# Side-chain changes in a minibinder against a DUF3757 protein

The target is a DUF3757 domain-containing protein from Oxalobacteraceae, and the sequence used may be just one domain of it. The site combines several strands with neighbouring loops and a short helical stretch.

Target sequence: MVMAYSKTTMAARICWPAMALLAISCLQSTASAAPVACPVSISQGSLQLADVPQGWTSYVGSPLYLHAAAPMNGPPEQLGELSDFRQKRLKKGWVDTYRLDGKFPEGKWLACRYGGTGQLTLAMRLDDSIDSCTFTYRQGEHVGERNIAILCR

Starting minibinder, 78 residues: MTIEELAEIIENQRLNLNEIFALSLIAQDLIEYYYNQDPGSKEEKAAQKLFDELRKKQREAQKEYRKALKAKRAKKAQ

Predicted complex (target, then binder):
Amino acid sequence: MVMAYSKTTMAARICWPAMALLAISCLQSTASAAPVACPVSISQGSLQLADVPQGWTSYVGSPLYLHAAAPMNGPPEQLGELSDFRQKRLKKGWVDTYRLDGKFPEGKWLACRYGGTGQLTLAMRLDDSIDSCTFTYRQGEHVGERNIAILCR
Amino acid sequence: MTIEELAEIIENQRLNLNEIFALSLIAQDLIEYYYNQDPGSKEEKAAQKLFDELRKKQREAQKEYRKALKAKRAKKAQ
């Protein structure tokens, strides 16, 4: 009777870990929203004027640092900023929470804004299945820089 | 930029959608600045009010921008 329990328990445990590992992997692979991250800066080398007027020389004095991020309704040139979000204050920083479960006929997009007035935007399309995103703001290392942790589900 | 300067711009200037967005980032910076110095201050509340006003202007300006974009798409289909 005791040996039968041990053998059955061993067989169930072997089956359990294998099934659990596969289930965890599948659930995490399919259900997990991998952290979305803005590039932390746009380097000086990446900032080039396409056309410099004849007789003039250009100079980029600094990288542009990440300052803001938010989801958008459609690609960035449509200027579809979402104004319906919640802000929660933290001791240092804040959290913006966006619901993305509405209709987005041209997709859900992440916009990462660089410079103190958002002079440059990098944008990417988000997975259509994402229904919410949070943006957690902390002070960054450089003047005007924000550390922004993004979590979409 | 000061709260008074921002309020004057919002009150007295015609703002396009990109300008409204840029000013909203400035308002957010003012909120953070005054909160860090004195949470609940008069200045923090004033900056928050301007930020909320800019969010309303953003909704209104987006309606006009969407109409213009729709018209541009209709011309392109000719």

At the start, binder helix 2 lay across target His67, Trp94 and Thr117, near the basic Arg89 and Arg146. Helix 3 mainly followed the target segment from Glu77 to Phe85, which offers exposed backbone for hydrogen bonding.

All structures and outcomes here were computed, and none has been tested at the bench. Each mutant was built on and compared with the current lead, meaning the best design up to that point.

## Tyr65His

The predicted interaction between the target and the Tyr65His mutant was essentially unaffected. On helix 3, the tyrosine had packed against target Gln78 and Leu79 and hydrogen-bonded to the Glu77 backbone. Histidine traded all that for a bond to the Gln78 backbone, which may have helped compensate. The starting design remained the current lead.

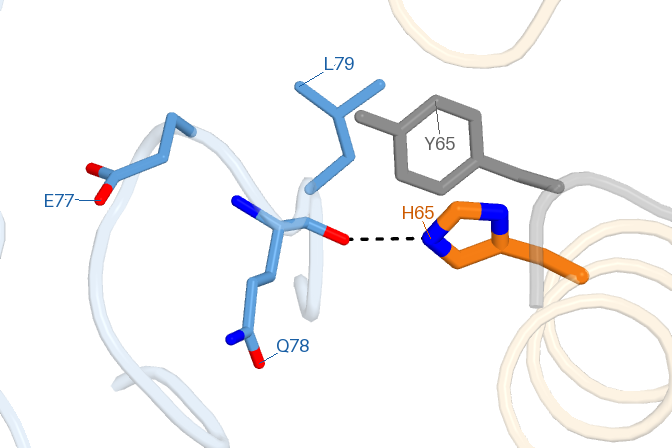
Tyr65His, with the old side chain in gray, the new one in orange, and target Glu77, Gln78 and Leu79 in blue. These views use one predicted model apiece and draw its polar contacts as dashes; the text follows the consensus of the predictions, so the two can differ.

## Ile31Glu

The effect of Ile31Glu on modelled binding was neutral. This helix 2 isoleucine only grazed target Arg89, whereas glutamate formed a salt bridge with it. Binder Gln28 lost its hydrogen bond to target Gln87, however, possibly offsetting the new charge pair. The change was not kept.

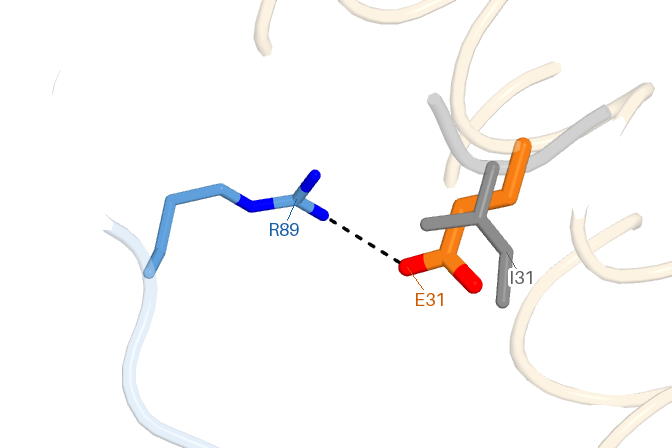
Ile31Glu beside target Arg89.

## Phe21Trp

Against the current lead, Phe21Trp was predicted to leave binding about the same. Both rings rested on target Glu81 and Arg113 from helix 2, so the larger indole found no new steady partner. Phenylalanine stayed.

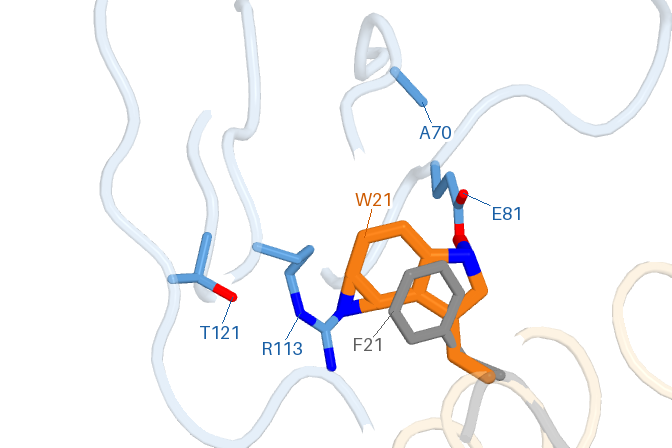
Phe21Trp with target Ala70, Glu81, Arg113 and Thr121.

## Arg66Lys

The thing to know about Arg66Lys is that it left the computed interaction much as it was. The helix 3 arginine had hydrogen-bonded to target Gln78 and the backbone of target Asn73. Lysine kept the charge but made no lasting contact, suggesting those bonds were worth little. It was not adopted.

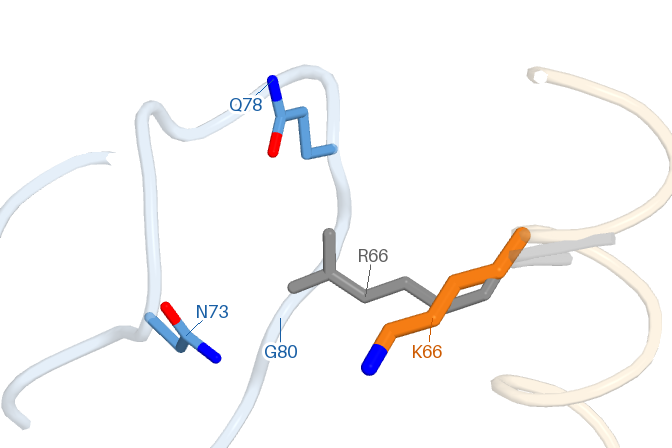
Arg66Lys with target Asn73, Gln78 and Gly80.

## Arg55Tyr

The predicted interaction suffered badly with Arg55Tyr, which was dropped. From helix 3, arginine had lain against target Ser83 and Phe85 and hydrogen-bonded to the Ser83 backbone. A rigid ring may be unable to copy that mix of reach and polarity, but the mutant could not be placed reliably on the target, so its contacts are unknown.

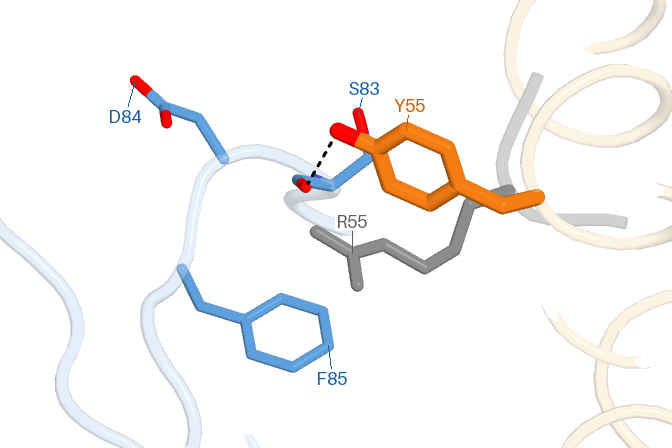
Arg55Tyr with target Ser83, Asp84 and Phe85.

## Gln62Met

The effect of Gln62Met on predicted binding was negative. The helix 3 glutamine hydrogen-bonded to the backbone of target Leu79 and Glu81, while methionine merely packed against Leu79 and Gly80. Replacing the amide with a thioether probably left those backbone groups without a polar partner. Glutamine was retained.

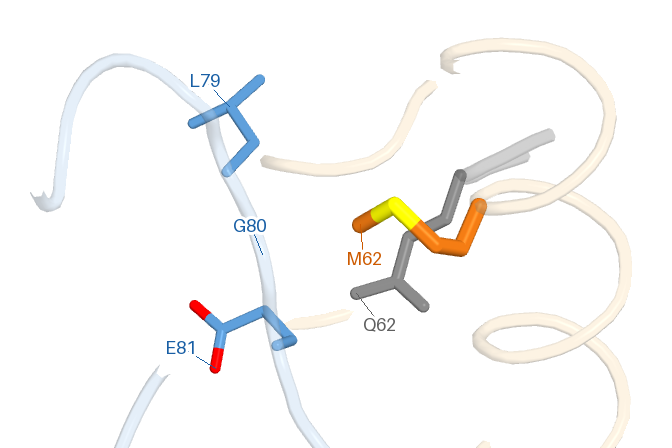
Gln62Met with target Leu79, Gly80 and Glu81.

## Leu17Phe

Compared with the current lead, Leu17Phe was expected to bind about equally well. On helix 2, phenylalanine preserved leucine's contact with target Leu79 and also reached Glu81. Losses elsewhere, including binder Phe51 against target Phe85, may have cancelled any benefit. Leucine stayed.

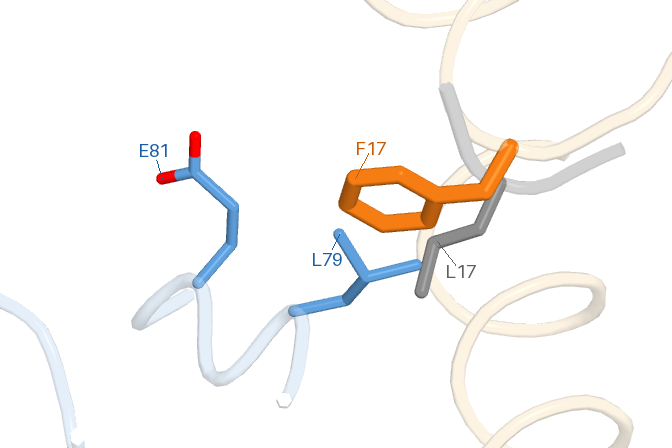
Leu17Phe beside target Leu79 and Glu81.

## Glu32Asp

Glu32Asp strengthened the predicted interaction with the target and became the current lead. The helix 2 glutamate had only leaned on target Trp94. Aspartate held that contact and added salt bridges to target Arg89 and Arg146, while binder Glu44 gave up its own bridge to Arg89.

The charge was unchanged, so the likely explanation is geometry: a side chain shorter by one methylene seems to have placed the carboxylate better for the arginines.

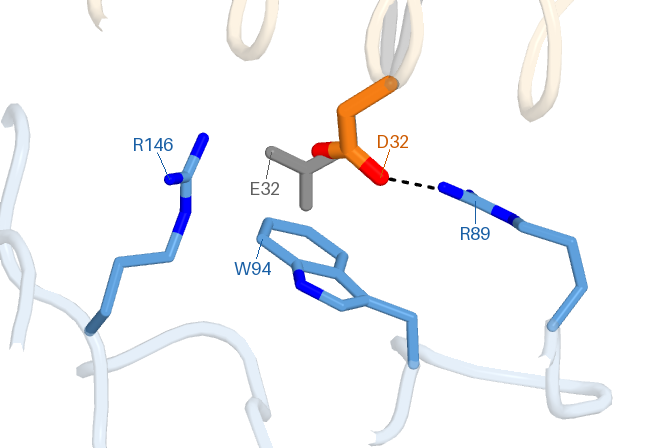
Glu32Asp with target Arg89, Trp94 and Arg146.

## Gln62Met on the Glu32Asp background

The modelled interaction suffered when Gln62Met was added to the new lead, and the change was discarded. As before, hydrogen bonds to the target Leu79 and Glu81 backbone gave way to packing on Leu79 and Gly80. A new bond from binder Tyr35 to the target Leu90 backbone did not rescue it. Seeing this on both backgrounds supports a need for hydrogen bonding here.

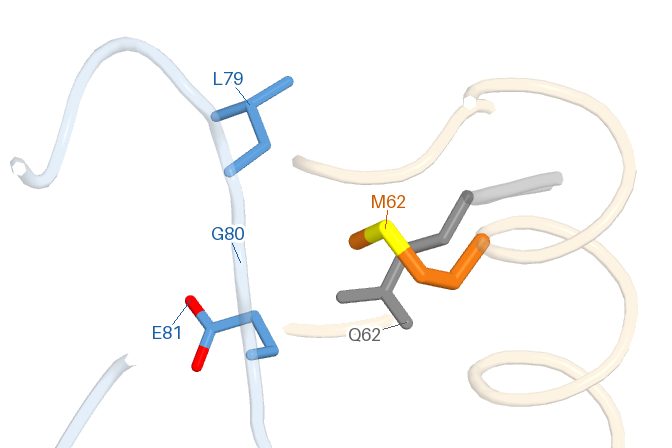
Gln62Met near target Leu79, Gly80 and Glu81.

## Arg59Tyr

The computed effect of Arg59Tyr on binding was neutral. In the current lead, this helix 3 arginine only brushed target Ser83, and tyrosine did likewise. The substitution that had been so costly at binder position 55 was probably tolerated here because there was little to lose. It was not carried forward.

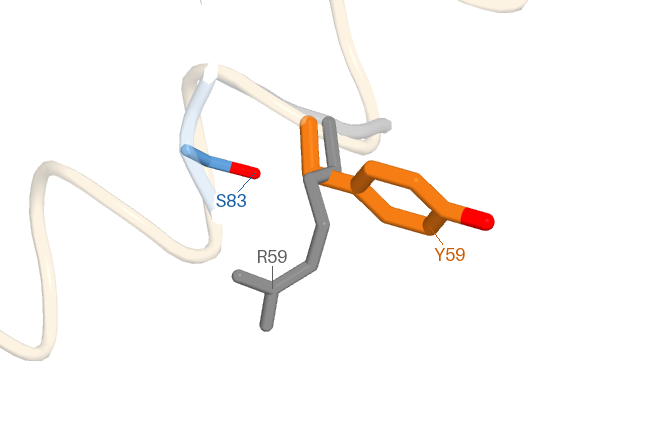
Arg59Tyr beside target Ser83.

## Phe21Leu

Against the current lead, Phe21Leu was predicted to make a better binder. Leucine stayed on target Glu81 but gave up the ring's contact with Arg113. Binder Leu25 now packed against target His67 and Ala68, and binder Gln58 hydrogen-bonded to the target Glu81 backbone, although binder Arg55 lost its bond to the target Ser83 backbone.

The smaller side chain may have let its neighbours settle more snugly. Tryptophan had been neutral, though, so this was no simple trend with size. Phe21Leu/Glu32Asp became the current lead.

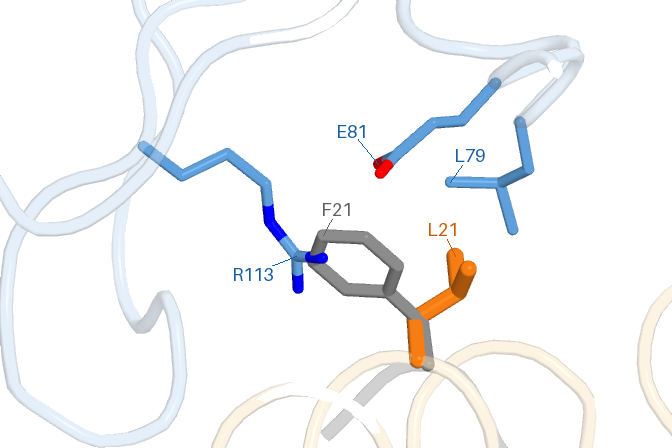
Phe21Leu with target Leu79, Glu81 and Arg113.

## Asn18His

The thing to know about Asn18His is that it weakened the modelled interaction. Both side chains touched target Leu79 from helix 2, but with histidine, binder Leu21 lost contact with target Glu81. The bulkier ring may have disturbed local packing. Binder Asp32 regained a bridge to target Arg146 that was no longer steady in the current lead, yet this was not enough, and asparagine stayed.

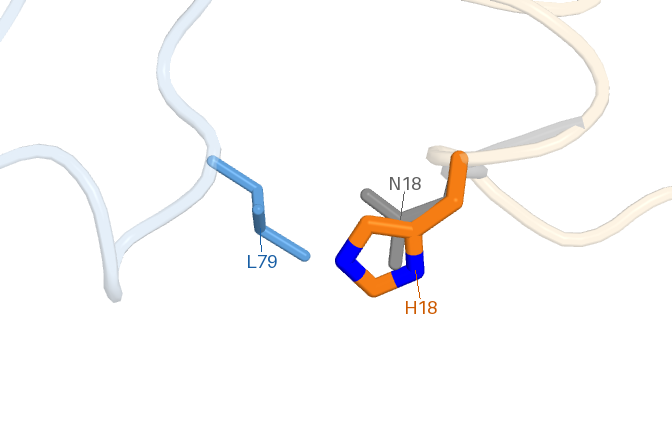
Asn18His beside target Leu79.

## Gln13Tyr

The predicted interaction between the target and the Gln13Tyr mutant suffered. Position 13 lies in a binder loop, where neither residue touched the target consistently, so the contacts do not explain the result. The change was dropped.

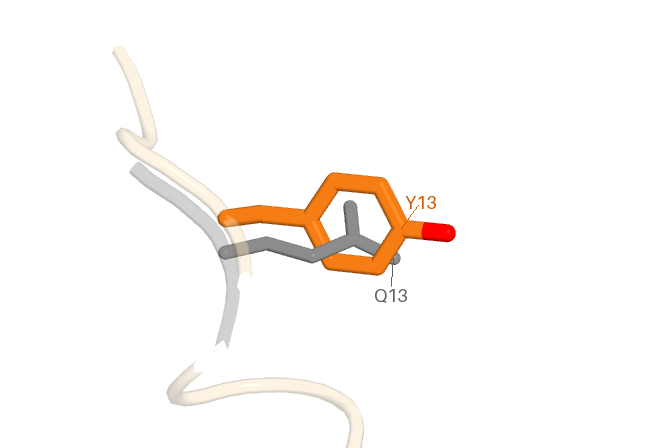
Gln13Tyr, with no target residue near enough to draw.

## Arg73His

The effect of Arg73His on expected binding was neutral. The helix 3 arginine formed a salt bridge with target Glu106, whereas histidine had no stable partner. Either that bridge contributed little, or the return of binder Arg55's bond to the target Ser83 backbone compensated. The current lead stood.

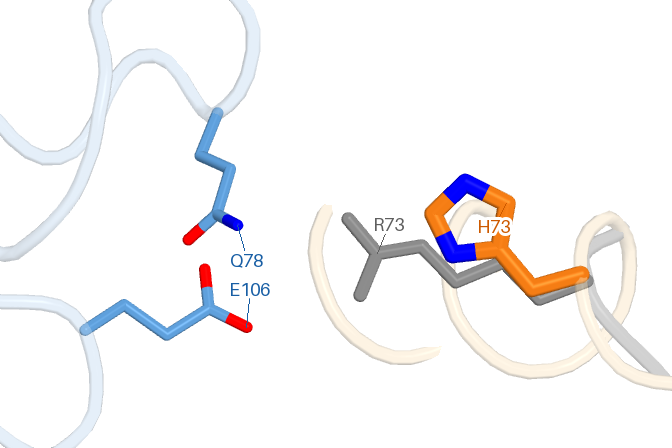
Arg73His with target Gln78 and Glu106.

## Gln62Asn

Relative to the current lead, Gln62Asn was predicted to give a much poorer binder and was rejected. Asparagine kept the hydrogen bond to the target Glu81 backbone but lost the one to Leu79. Other contacts shifted too, with binder Gln58 releasing target Glu81 and binder Leu25 leaving target His67. Taken with the methionine results, this suggests the position needs both an amide and glutamine's length.

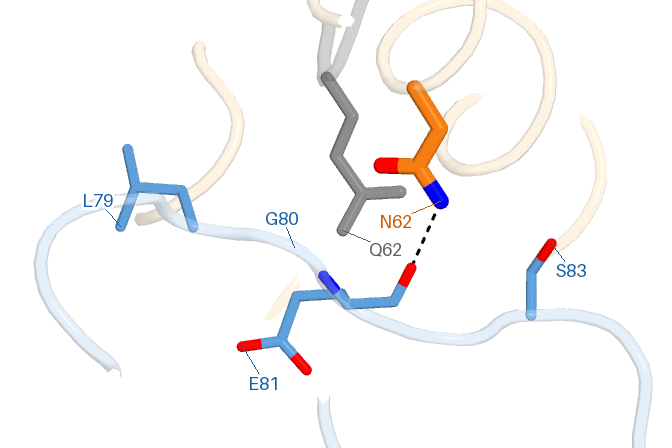
Gln62Asn with target Leu79, Gly80, Glu81 and Ser83.

## Asp32Val

Asp32Val greatly weakened the computed interaction and was not kept. Valine still packed against target Trp94 but could not replace aspartate's salt bridge to Arg89. Binder Glu44 resumed pairing with that arginine, apparently a poor substitute for a charge at position 32.

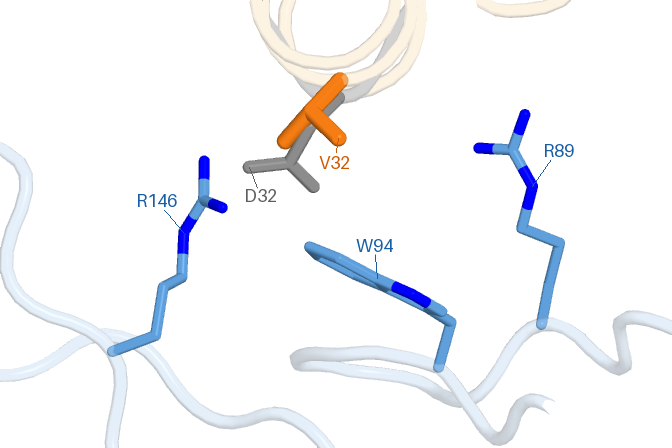
Asp32Val with target Arg89, Trp94 and Arg146.

## Asp32Asn

The modelled interaction suffered heavily with Asp32Asn, so aspartate stayed. Asparagine remained on target Trp94, but the salt bridge to Arg89 became a neutral residue's hydrogen bond, and binder Leu25 and Gln28 also lost contacts. Because asparagine is nearly the same shape as aspartate, this is the clearest sign that the charge itself mattered.

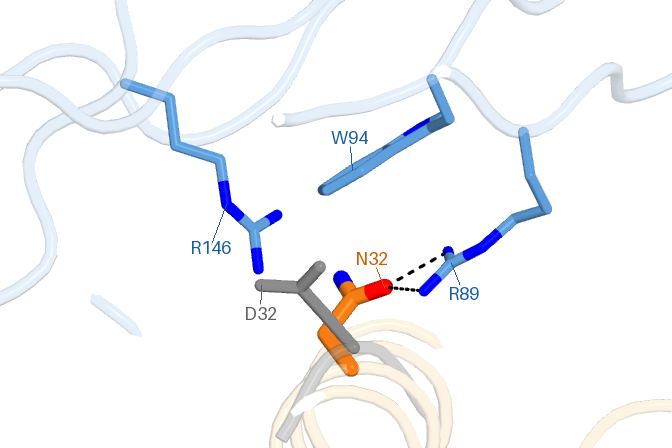
Asp32Asn near target Arg89, Trp94 and Arg146.

## Asp32Gly

The effect of Asp32Gly on predicted binding was strongly negative. Glycine lost both the salt bridge to target Arg89 and the packing on Trp94, leaving only a glancing contact with the arginine. Its flexibility may also have destabilised helix 2. The change was discarded.

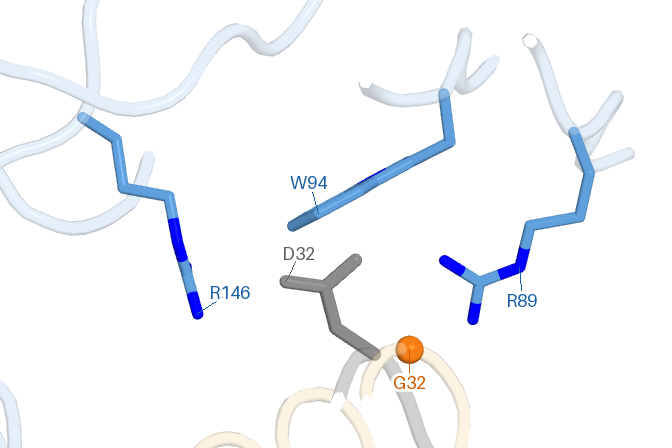
Asp32Gly alongside target Arg89, Trp94 and Arg146.

## The final design

The best design overall was Phe21Leu/Glu32Asp. It was predicted to bind far better than the starting design, and its interface was modelled with confidence.

Final sequence: MTIEELAEIIENQRLNLNEILALSLIAQDLIDYYYNQDPGSKEEKAAQKLFDELRKKQREAQKEYRKALKAKRAKKAQ

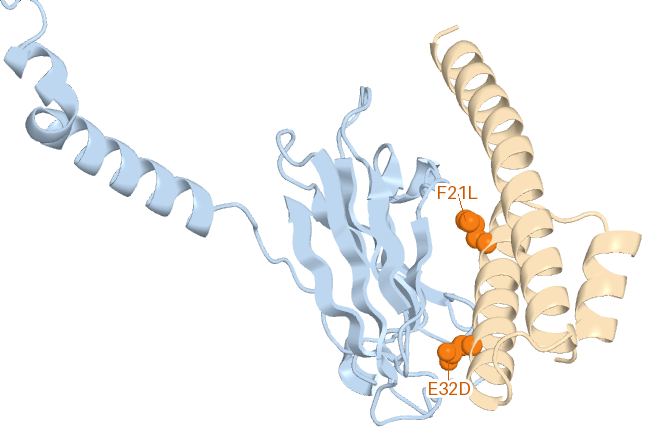
The whole final complex, with the target in pale blue, the binder in pale orange, and the changed side chains Leu21 and Asp32 as orange spheres.

## What this target wants from a binder

On helix 2, the predictions favor aspartate at binder position 32, paired with target Arg89 and resting on Trp94. Both charge and length appear to count, since glutamate was poorer and every uncharged replacement tried was far poorer. At binder position 21, against target Glu81, they favor leucine over an aromatic ring.

On helix 3, they favor glutamine at position 62, long enough to bond to the backbone of both target Leu79 and Glu81. Arginine was strongly preferred to tyrosine at position 55, beside target Ser83. Binder Leu25, Gln28, Asp29 and Phe51 also lined the final interface, but were never varied.

The changes to avoid are removing the charge at binder position 32, shortening Gln62 or making it nonpolar, and introducing Arg55Tyr, Asn18His or Gln13Tyr. Binder positions 17, 31, 59, 65, 66 and 73 each tolerated the one substitution tried, without gain. An added salt bridge or larger ring was not enough by itself: the predictions favor side chains whose length and chemistry both fit their target partner.